# Designing a minibinder against an Aureimonas DUF4376 protein

A phenylalanine in a loop of the target offers a binder two kinds of contact: an aromatic ring for nonpolar side chains and a backbone for hydrogen bonding. The target is a DUF4376 domain-containing protein from an unclassified Aureimonas, and the sequence shown may be one domain of it. The binder has 66 residues and meets it with two helices. None of these binders has been made or assayed, so every structure and outcome is a prediction.

Target: METSMRIDLSLEEAAALVALASPLVESTFFDGDGLVFADEAEFQRVSNLHANPVEASERAFGSAKRAKSAAVNAKREAIIAAGYHHNFGGTIGTRILDQRGPEDVTSWLALKLMAQDLNSSDQGDTLLPIRDANNSTFSAKSTAVEASMSDMGSWRARILARSWVLKDEITAAADQAALDAIDINDGWPE

Starting binder: MSKAEEQEELYINYRRELRRLSRVFRKALKEMRENGASDEEIRSFFRFYRRSARYLEEKFLEKLKR

In silico complex, binder last:
Amino acid sequence: METSMRIDLSLEEAAALVALASPLVESTFFDGDGLVFADEAEFQRVSNLHANPVEASERAFGSAKRAKSAAVNAKREAIIAAGYHHNFGGTIGTRILDQRGPEDVTSWLALKLMAQDLNSSDQGDTLLPIRDANNSTFSAKSTAVEASMSDMGSWRARILARSWVLKDEITAAADQAALDAIDINDGWPE
Amino acid sequence: MSKAEEQEELYINYRRELRRLSRVFRKALKEMRENGASDEEIRSFFRFYRRSARYLEEKFLEKLKR
């Protein structure tokens, strides 16, 4: 009895179809005359791509868009992980404030809330301890602490906004040439 | 035709088909990378190549035993 889960096609056609359909279940192979499948869901999915060449081309372009959007996310995370540079002035100078994970975000939010309470109670000159990205602790006035947290939030918001602009451009790209012209390394907040 | 001559023809054909498989695979892989294929997609395509090459080798070895 012959197996019914195969697509007869040339090696060149098989390689192109498999590249388009990747990732595959591990059992699929080319036997010299066609693609041989062991998984029925994969067989039907790949057969549909083979039967609909316009749909196959559209899926490949969609895949390229998704890959570029993922690269935007990676760039965004790298910029955030580099930390926010804030000039506290005076002997304190410029310090790097970490936002590498949820603990950092939570700690900064708690510090901001404390500073806001002090400032609203006319205690804005109260010195609050801050630990920078180099694990150096310094003291800054509650008013300066609140300002630095607000500026860090604005910096992060601009990074997110830039990532949204890039993703919108990627979504709107009409063809591969338009997609390739989008420079995901450009236009980020300093 | 002698058995040795038949085996040499089978080996030449096998080498030719394996070389063709390799060329087609490398071209497709280059295009996948240019189109931004993920690491998972690339690894899956390598596994497809290796399974196909192993099948070709197995068929060649079966023919030699006959």

That phenylalanine is the target's F30. Its loop runs from S22 to G32, beside a helix bearing L11, E12, A15, V18 and A19 and a strand bearing L35. The binder's first helix faces the target helix, while its second mostly follows the loop. Substitutions are always in the binder, and each variant is built from and compared with the current lead, initially the starting design.

## The nonpolar patch and its rim

Changing E to Q at position 41 and F to H at position 48, both in the second helix, is strongly disfavored by the calculation. In the lead, E41 touches the target's S22, and F48 lies against a largely nonpolar patch of V18, T28, F29, F30 and L35. The variant cannot be placed reliably on the target. A polar imidazole may suit this patch poorly, but the lost charge at 41 could also contribute.

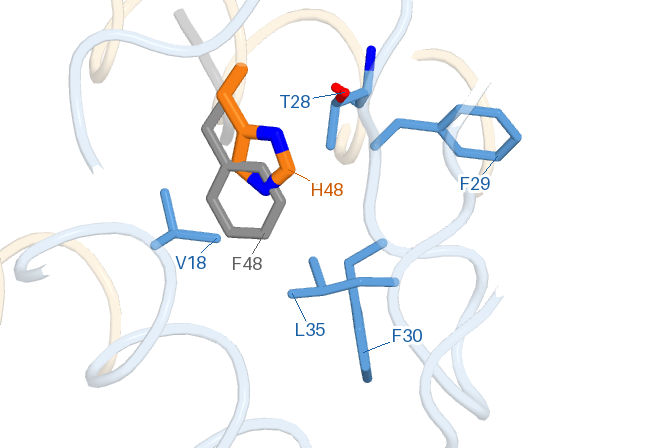
F to H at position 48 beside V18, F29, F30 and L35, with the old side chain gray, the new one orange and target residues blue. In every panel, a dashed line is a polar contact in that particular model; the discussion ignores those that don't recur across predictions.

The pairing of M to F at position 32 with S to I at position 44 is predicted to weaken binding greatly. M32, in the first helix, rests on the target's A19, while S44, in the second, touches P23 and hydrogen-bonds to the L24 backbone. No dependable binding arrangement emerges. Isoleucine lacks serine's hydroxyl and phenylalanine is stiffer than methionine, so either could be responsible.

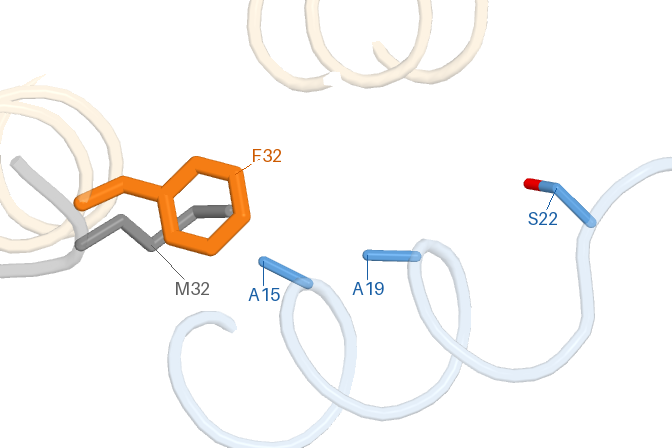
M to F at position 32, near the target's A15, A19 and S22.

With E to A at position 8 and A to V at position 28, both in the first helix, the variant outperforms the lead in silico. Position 8 has no lasting target contact in either form. A28 only grazes the target's A15, whereas valine settles against it. Filling this small gap is the likelier explanation, though the substitutions are not separated. Both are carried forward.

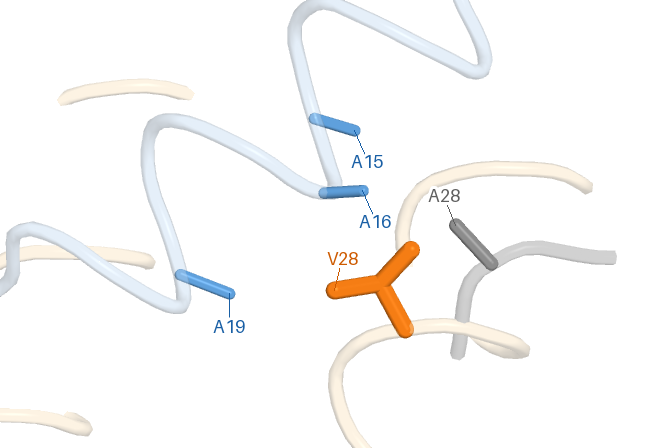
A to V at position 28, facing the target's A15, A16 and A19.

A variant carrying F to Y at position 48 and Y to M at position 55 is expected to be a much weaker binder. Y48 keeps most of the patch but loses T28, and the binder's F45 slips off A19. Further along the second helix, M55 touches the target's F29 and D31 as tyrosine did. New contacts from E41 to P23 and from K59 to the D31 backbone do not compensate. A hydroxyl may be costly in the patch, although losing the ring at 55 could matter too.

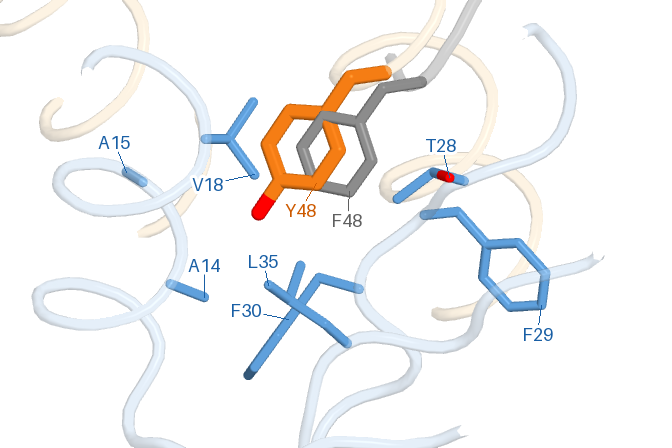
F to Y at position 48, among the target's V18, T28, F29, F30 and L35.

Substituting F to I at position 48 alone leaves predicted binding about the same. Isoleucine retains V18 and T28, trading F29, F30 and L35 for L24 and E26. In the binder's first helix, F25 gains the target's L11 and A15 as L21 releases L11. The patch apparently accepts a nonaromatic hydrophobe with some rearrangement. The lead keeps F48.

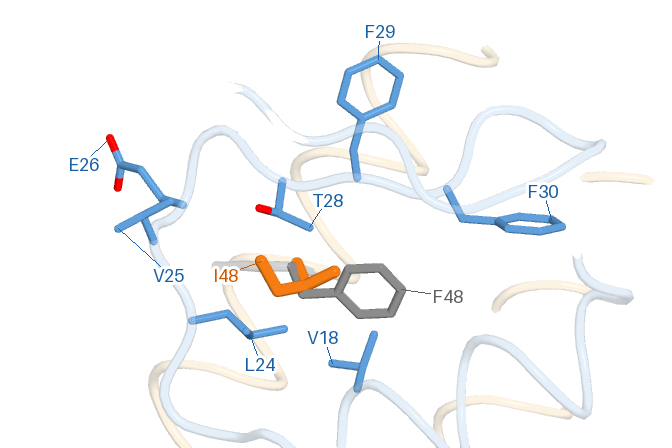
F to I at position 48, with the target's V18, L24, E26, T28 and F30.

## The target helix at L11 and E12

The calculation heavily disfavors V to L at position 24. In the first helix, valine sits against the target's L11 and E12; with leucine, the position of the whole binder becomes uncertain. Both side chains are nonpolar, so the difficulty is probably shape, with leucine reaching too far where the helices are close.

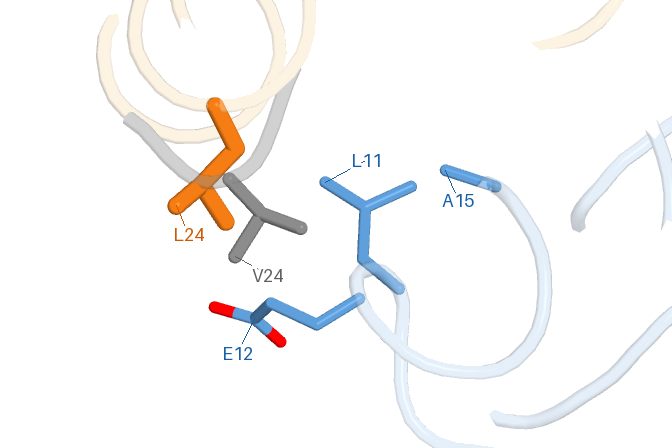
V to L at position 24, opposite the target's L11, E12 and A15.

## Along the target loop

Together, S to L at position 52 and Y to K at position 55 underperform by a wide margin in silico. In the lead, S52 of the second helix touches the target's F30 and hydrogen-bonds to its backbone, while Y55 covers F29 and D31. The variant finds no reliable placement. It gives up both a small hydroxyl-bearing side chain and an aromatic ring, and their effects cannot be told apart here.

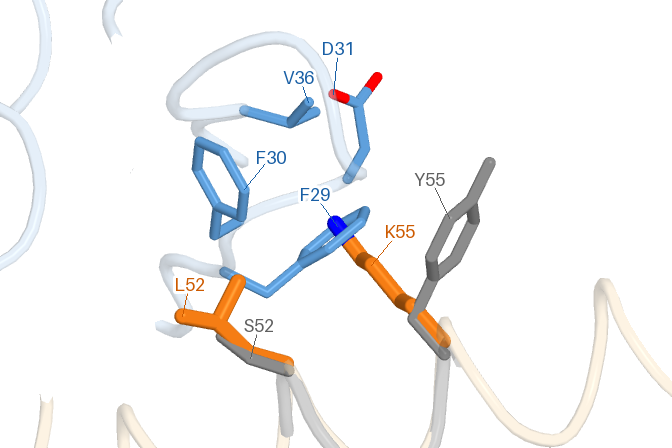
S to L at position 52 and Y to K at position 55, laid onto the earlier design's pose near the target's F29, F30 and D31.

On its own, S to R at position 52 is predicted to weaken binding severely. Serine's contact with F30 gives way to a complex with no dependable geometry. Arginine can donate hydrogen bonds, so polarity seems insufficient: this close approach to the backbone probably needs a small residue.

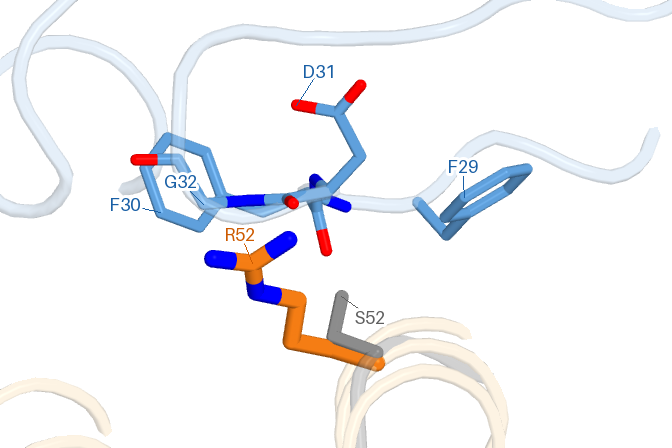
S to R at position 52, laid onto the earlier design's pose beside the target's F29, F30, D31 and G32.

The calculation is essentially indifferent to E to W at position 40 combined with R to Q at position 51, both in the second helix. W40 touches the target's P23 as glutamate did, and the binder's E41 now reaches it too. Q51 loses arginine's contact with F29 but stays against S27 and hydrogen-bonds to it. These positions may be tolerant, or their effects may cancel. Neither substitution is kept.

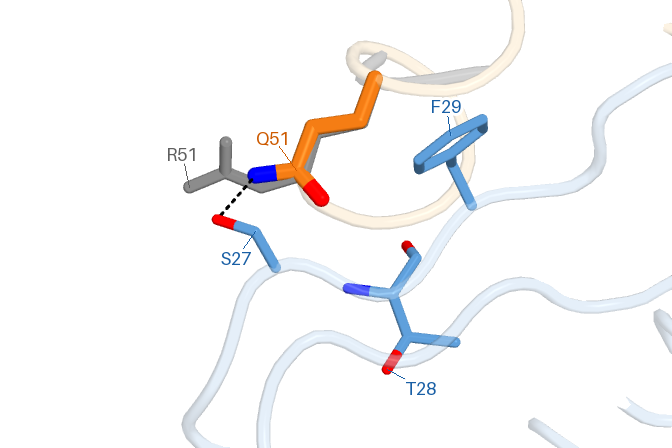
R to Q at position 51, alongside the target's S27, T28 and F29.

## Between the target helix and loop

Introducing F to Y at position 45 and Y to I at position 55 gives what is expected to be a weaker binder. F45, in the second helix, spans the target's A15, V18 and A19, but tyrosine retains only V18. I55 still meets F29 and D31, and the binder's R51 and K59 gain hydrogen bonds to the T28 and D31 backbones, respectively. The hydroxyl plausibly displaces the ring from a nonpolar surface, though isoleucine may share the cost.

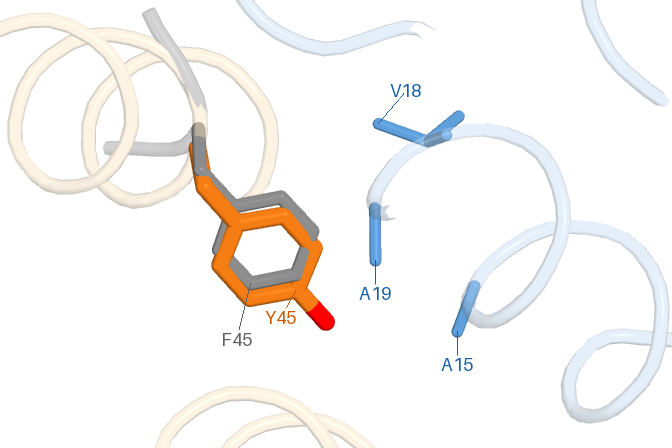
F to Y at position 45, over the target's A15, V18 and A19.

R to D at position 20, made with F to W at position 48, is favored by the calculation. In the first helix, R20 touches the target's L11 and forms a salt bridge with E12. Aspartate only brushes L11, but the binder's R23 takes over the bridge. W48 keeps all of phenylalanine's partners and adds A15, while K59 hydrogen-bonds to the D31 backbone. The larger ring probably fills the patch better, though its contribution is not isolated. Both substitutions enter the lead.

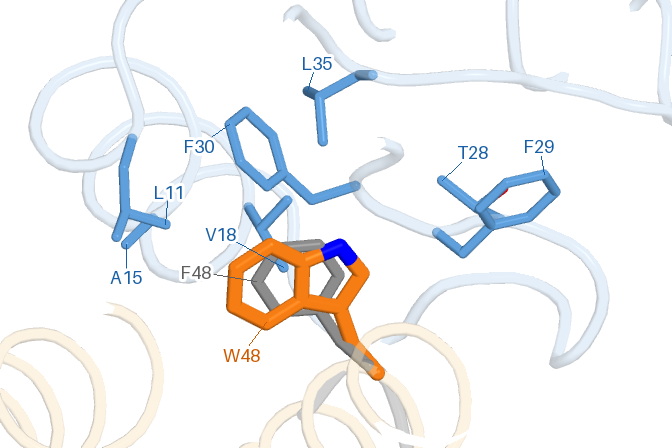
F to W at position 48, surrounded by the target's A15, V18, T28, F29, F30 and L35.

## Around F30 and D31, and beyond the contact surface

Combining S to L at position 52 with Y to R at position 55 is strongly disfavored by the calculation. The lead's contacts with F29, F30 and D31 are replaced by an uncertain arrangement, even though arginine could in principle pair with D31. Every variant that enlarges residue 52 behaves this way, which suggests crowding there and leaves the effect of R55 unresolved.

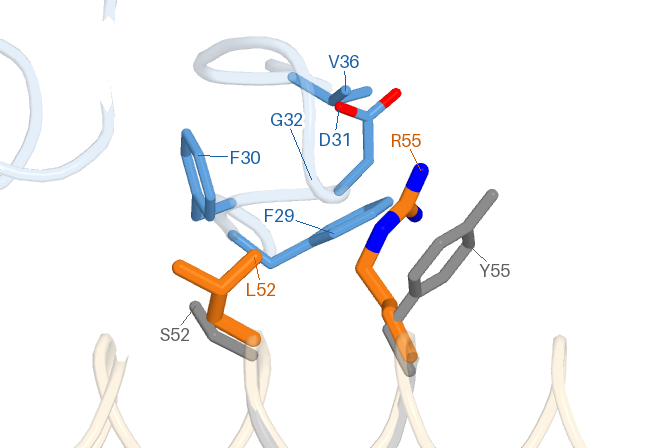
S to L at position 52 and Y to R at position 55, laid onto the earlier design's pose near the target's F29, F30 and D31.

In the first helix, L to S at position 29 is predicted to strengthen binding. Neither residue makes sustained contact with the target, so local contacts do not explain the result. Elsewhere, the binder's E41 gains a backbone hydrogen bond to S22, W48 reaches L24, and R51 leaves S27 and forms a salt bridge with E26. The binder's helices may have settled differently. S29 joins the lead.

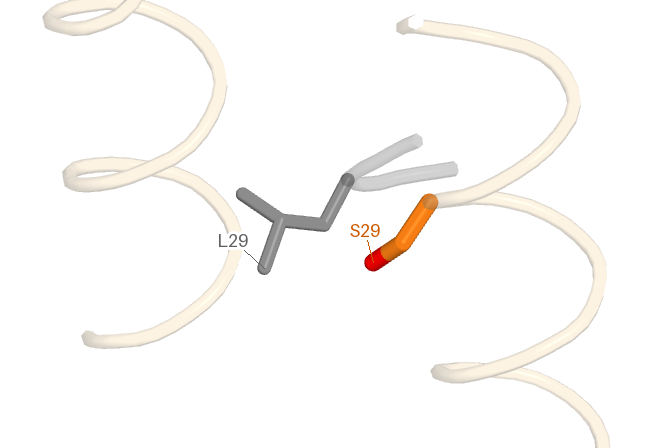
L to S at position 29, with no target residue near enough to be drawn.

The variant with K to Y at position 59, late in the second helix, underperforms in silico. Lysine hydrogen-bonds to the target's D31 backbone, whereas tyrosine makes no persistent contact. The recently gained E41–S22, W48–L24 and R51–E26 interactions also disappear. Lysine may anchor this end of the helix in a way that a rigid, neutral ring cannot.

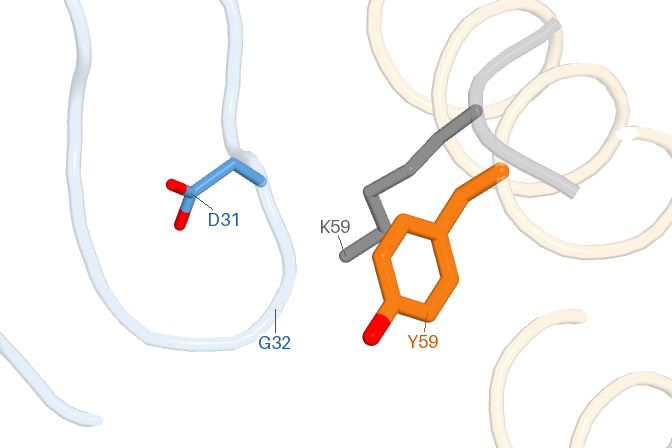
K to Y at position 59, near the target's D31 and G32.

K to R at position 59 makes no appreciable difference to predicted binding. Arginine preserves the hydrogen bond to the D31 backbone, consistent with a preference for a long, positively charged donor. The lead retains lysine.

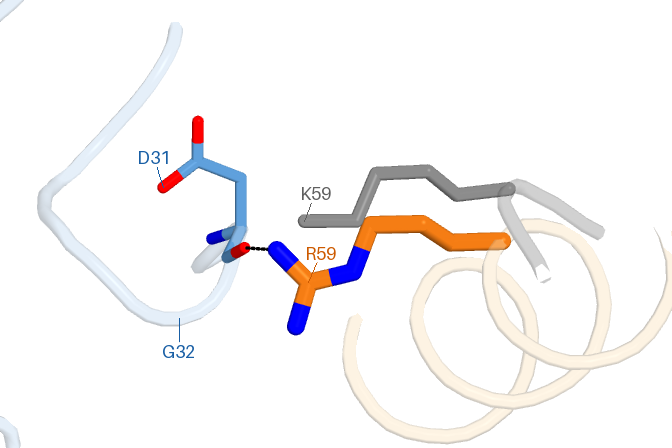
K to R at position 59, near the target's D31 and G32.

## What the target asks of a binder

The best design carries E to A at position 8, R to D at 20, A to V at 28, L to S at 29 and F to W at 48. It is expected to be a much stronger binder than the starting design, and its interface is modelled with confidence.

Final binder: MSKAEEQAELYINYRRELRDLSRVFRKVSKEMRENGASDEEIRSFFRWYRRSARYLEEKFLEKLKR

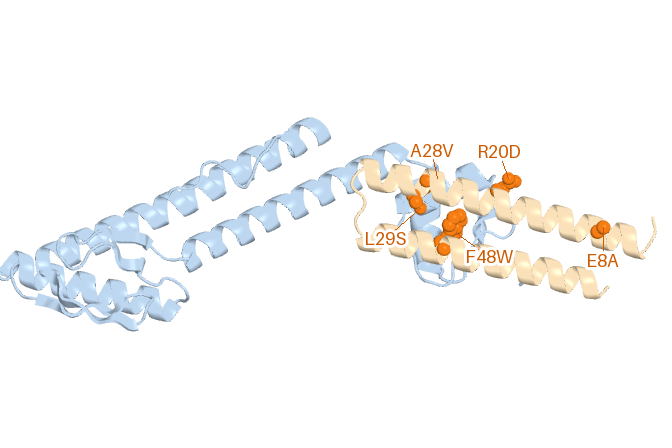
The final complex, with the target pale blue, the binder pale orange and side chains that differ from the start as orange spheres.

The predictions favor a nonpolar center, with a large hydrophobe at binder position 48 against the target's V18, F29, F30 and L35. The best design uses tryptophan, while phenylalanine and isoleucine perform alike in an earlier lead. Along the target helix, they favor compact valines at 24 and 28, accompanied by M32 and F45. Serine at 29 is preferred to leucine, apparently indirectly.

Along the loop, the favored design hydrogen-bonds to the target backbone through S44, R51, S52 and K59, with arginine an equal alternative at 59. Y55 covers the target's F29 and D31, R23 pairs with E12, and R47 and R51 pair with E26.

The clearest things to avoid, according to the predictions, are leucine at 24, bulk at 52 and tyrosine at 59. Histidine or tyrosine at 48, tyrosine at 45, phenylalanine at 32, glutamine at 41, isoleucine at 44 and replacements for Y55 also warrant caution, though each is disfavored only in combination with another substitution.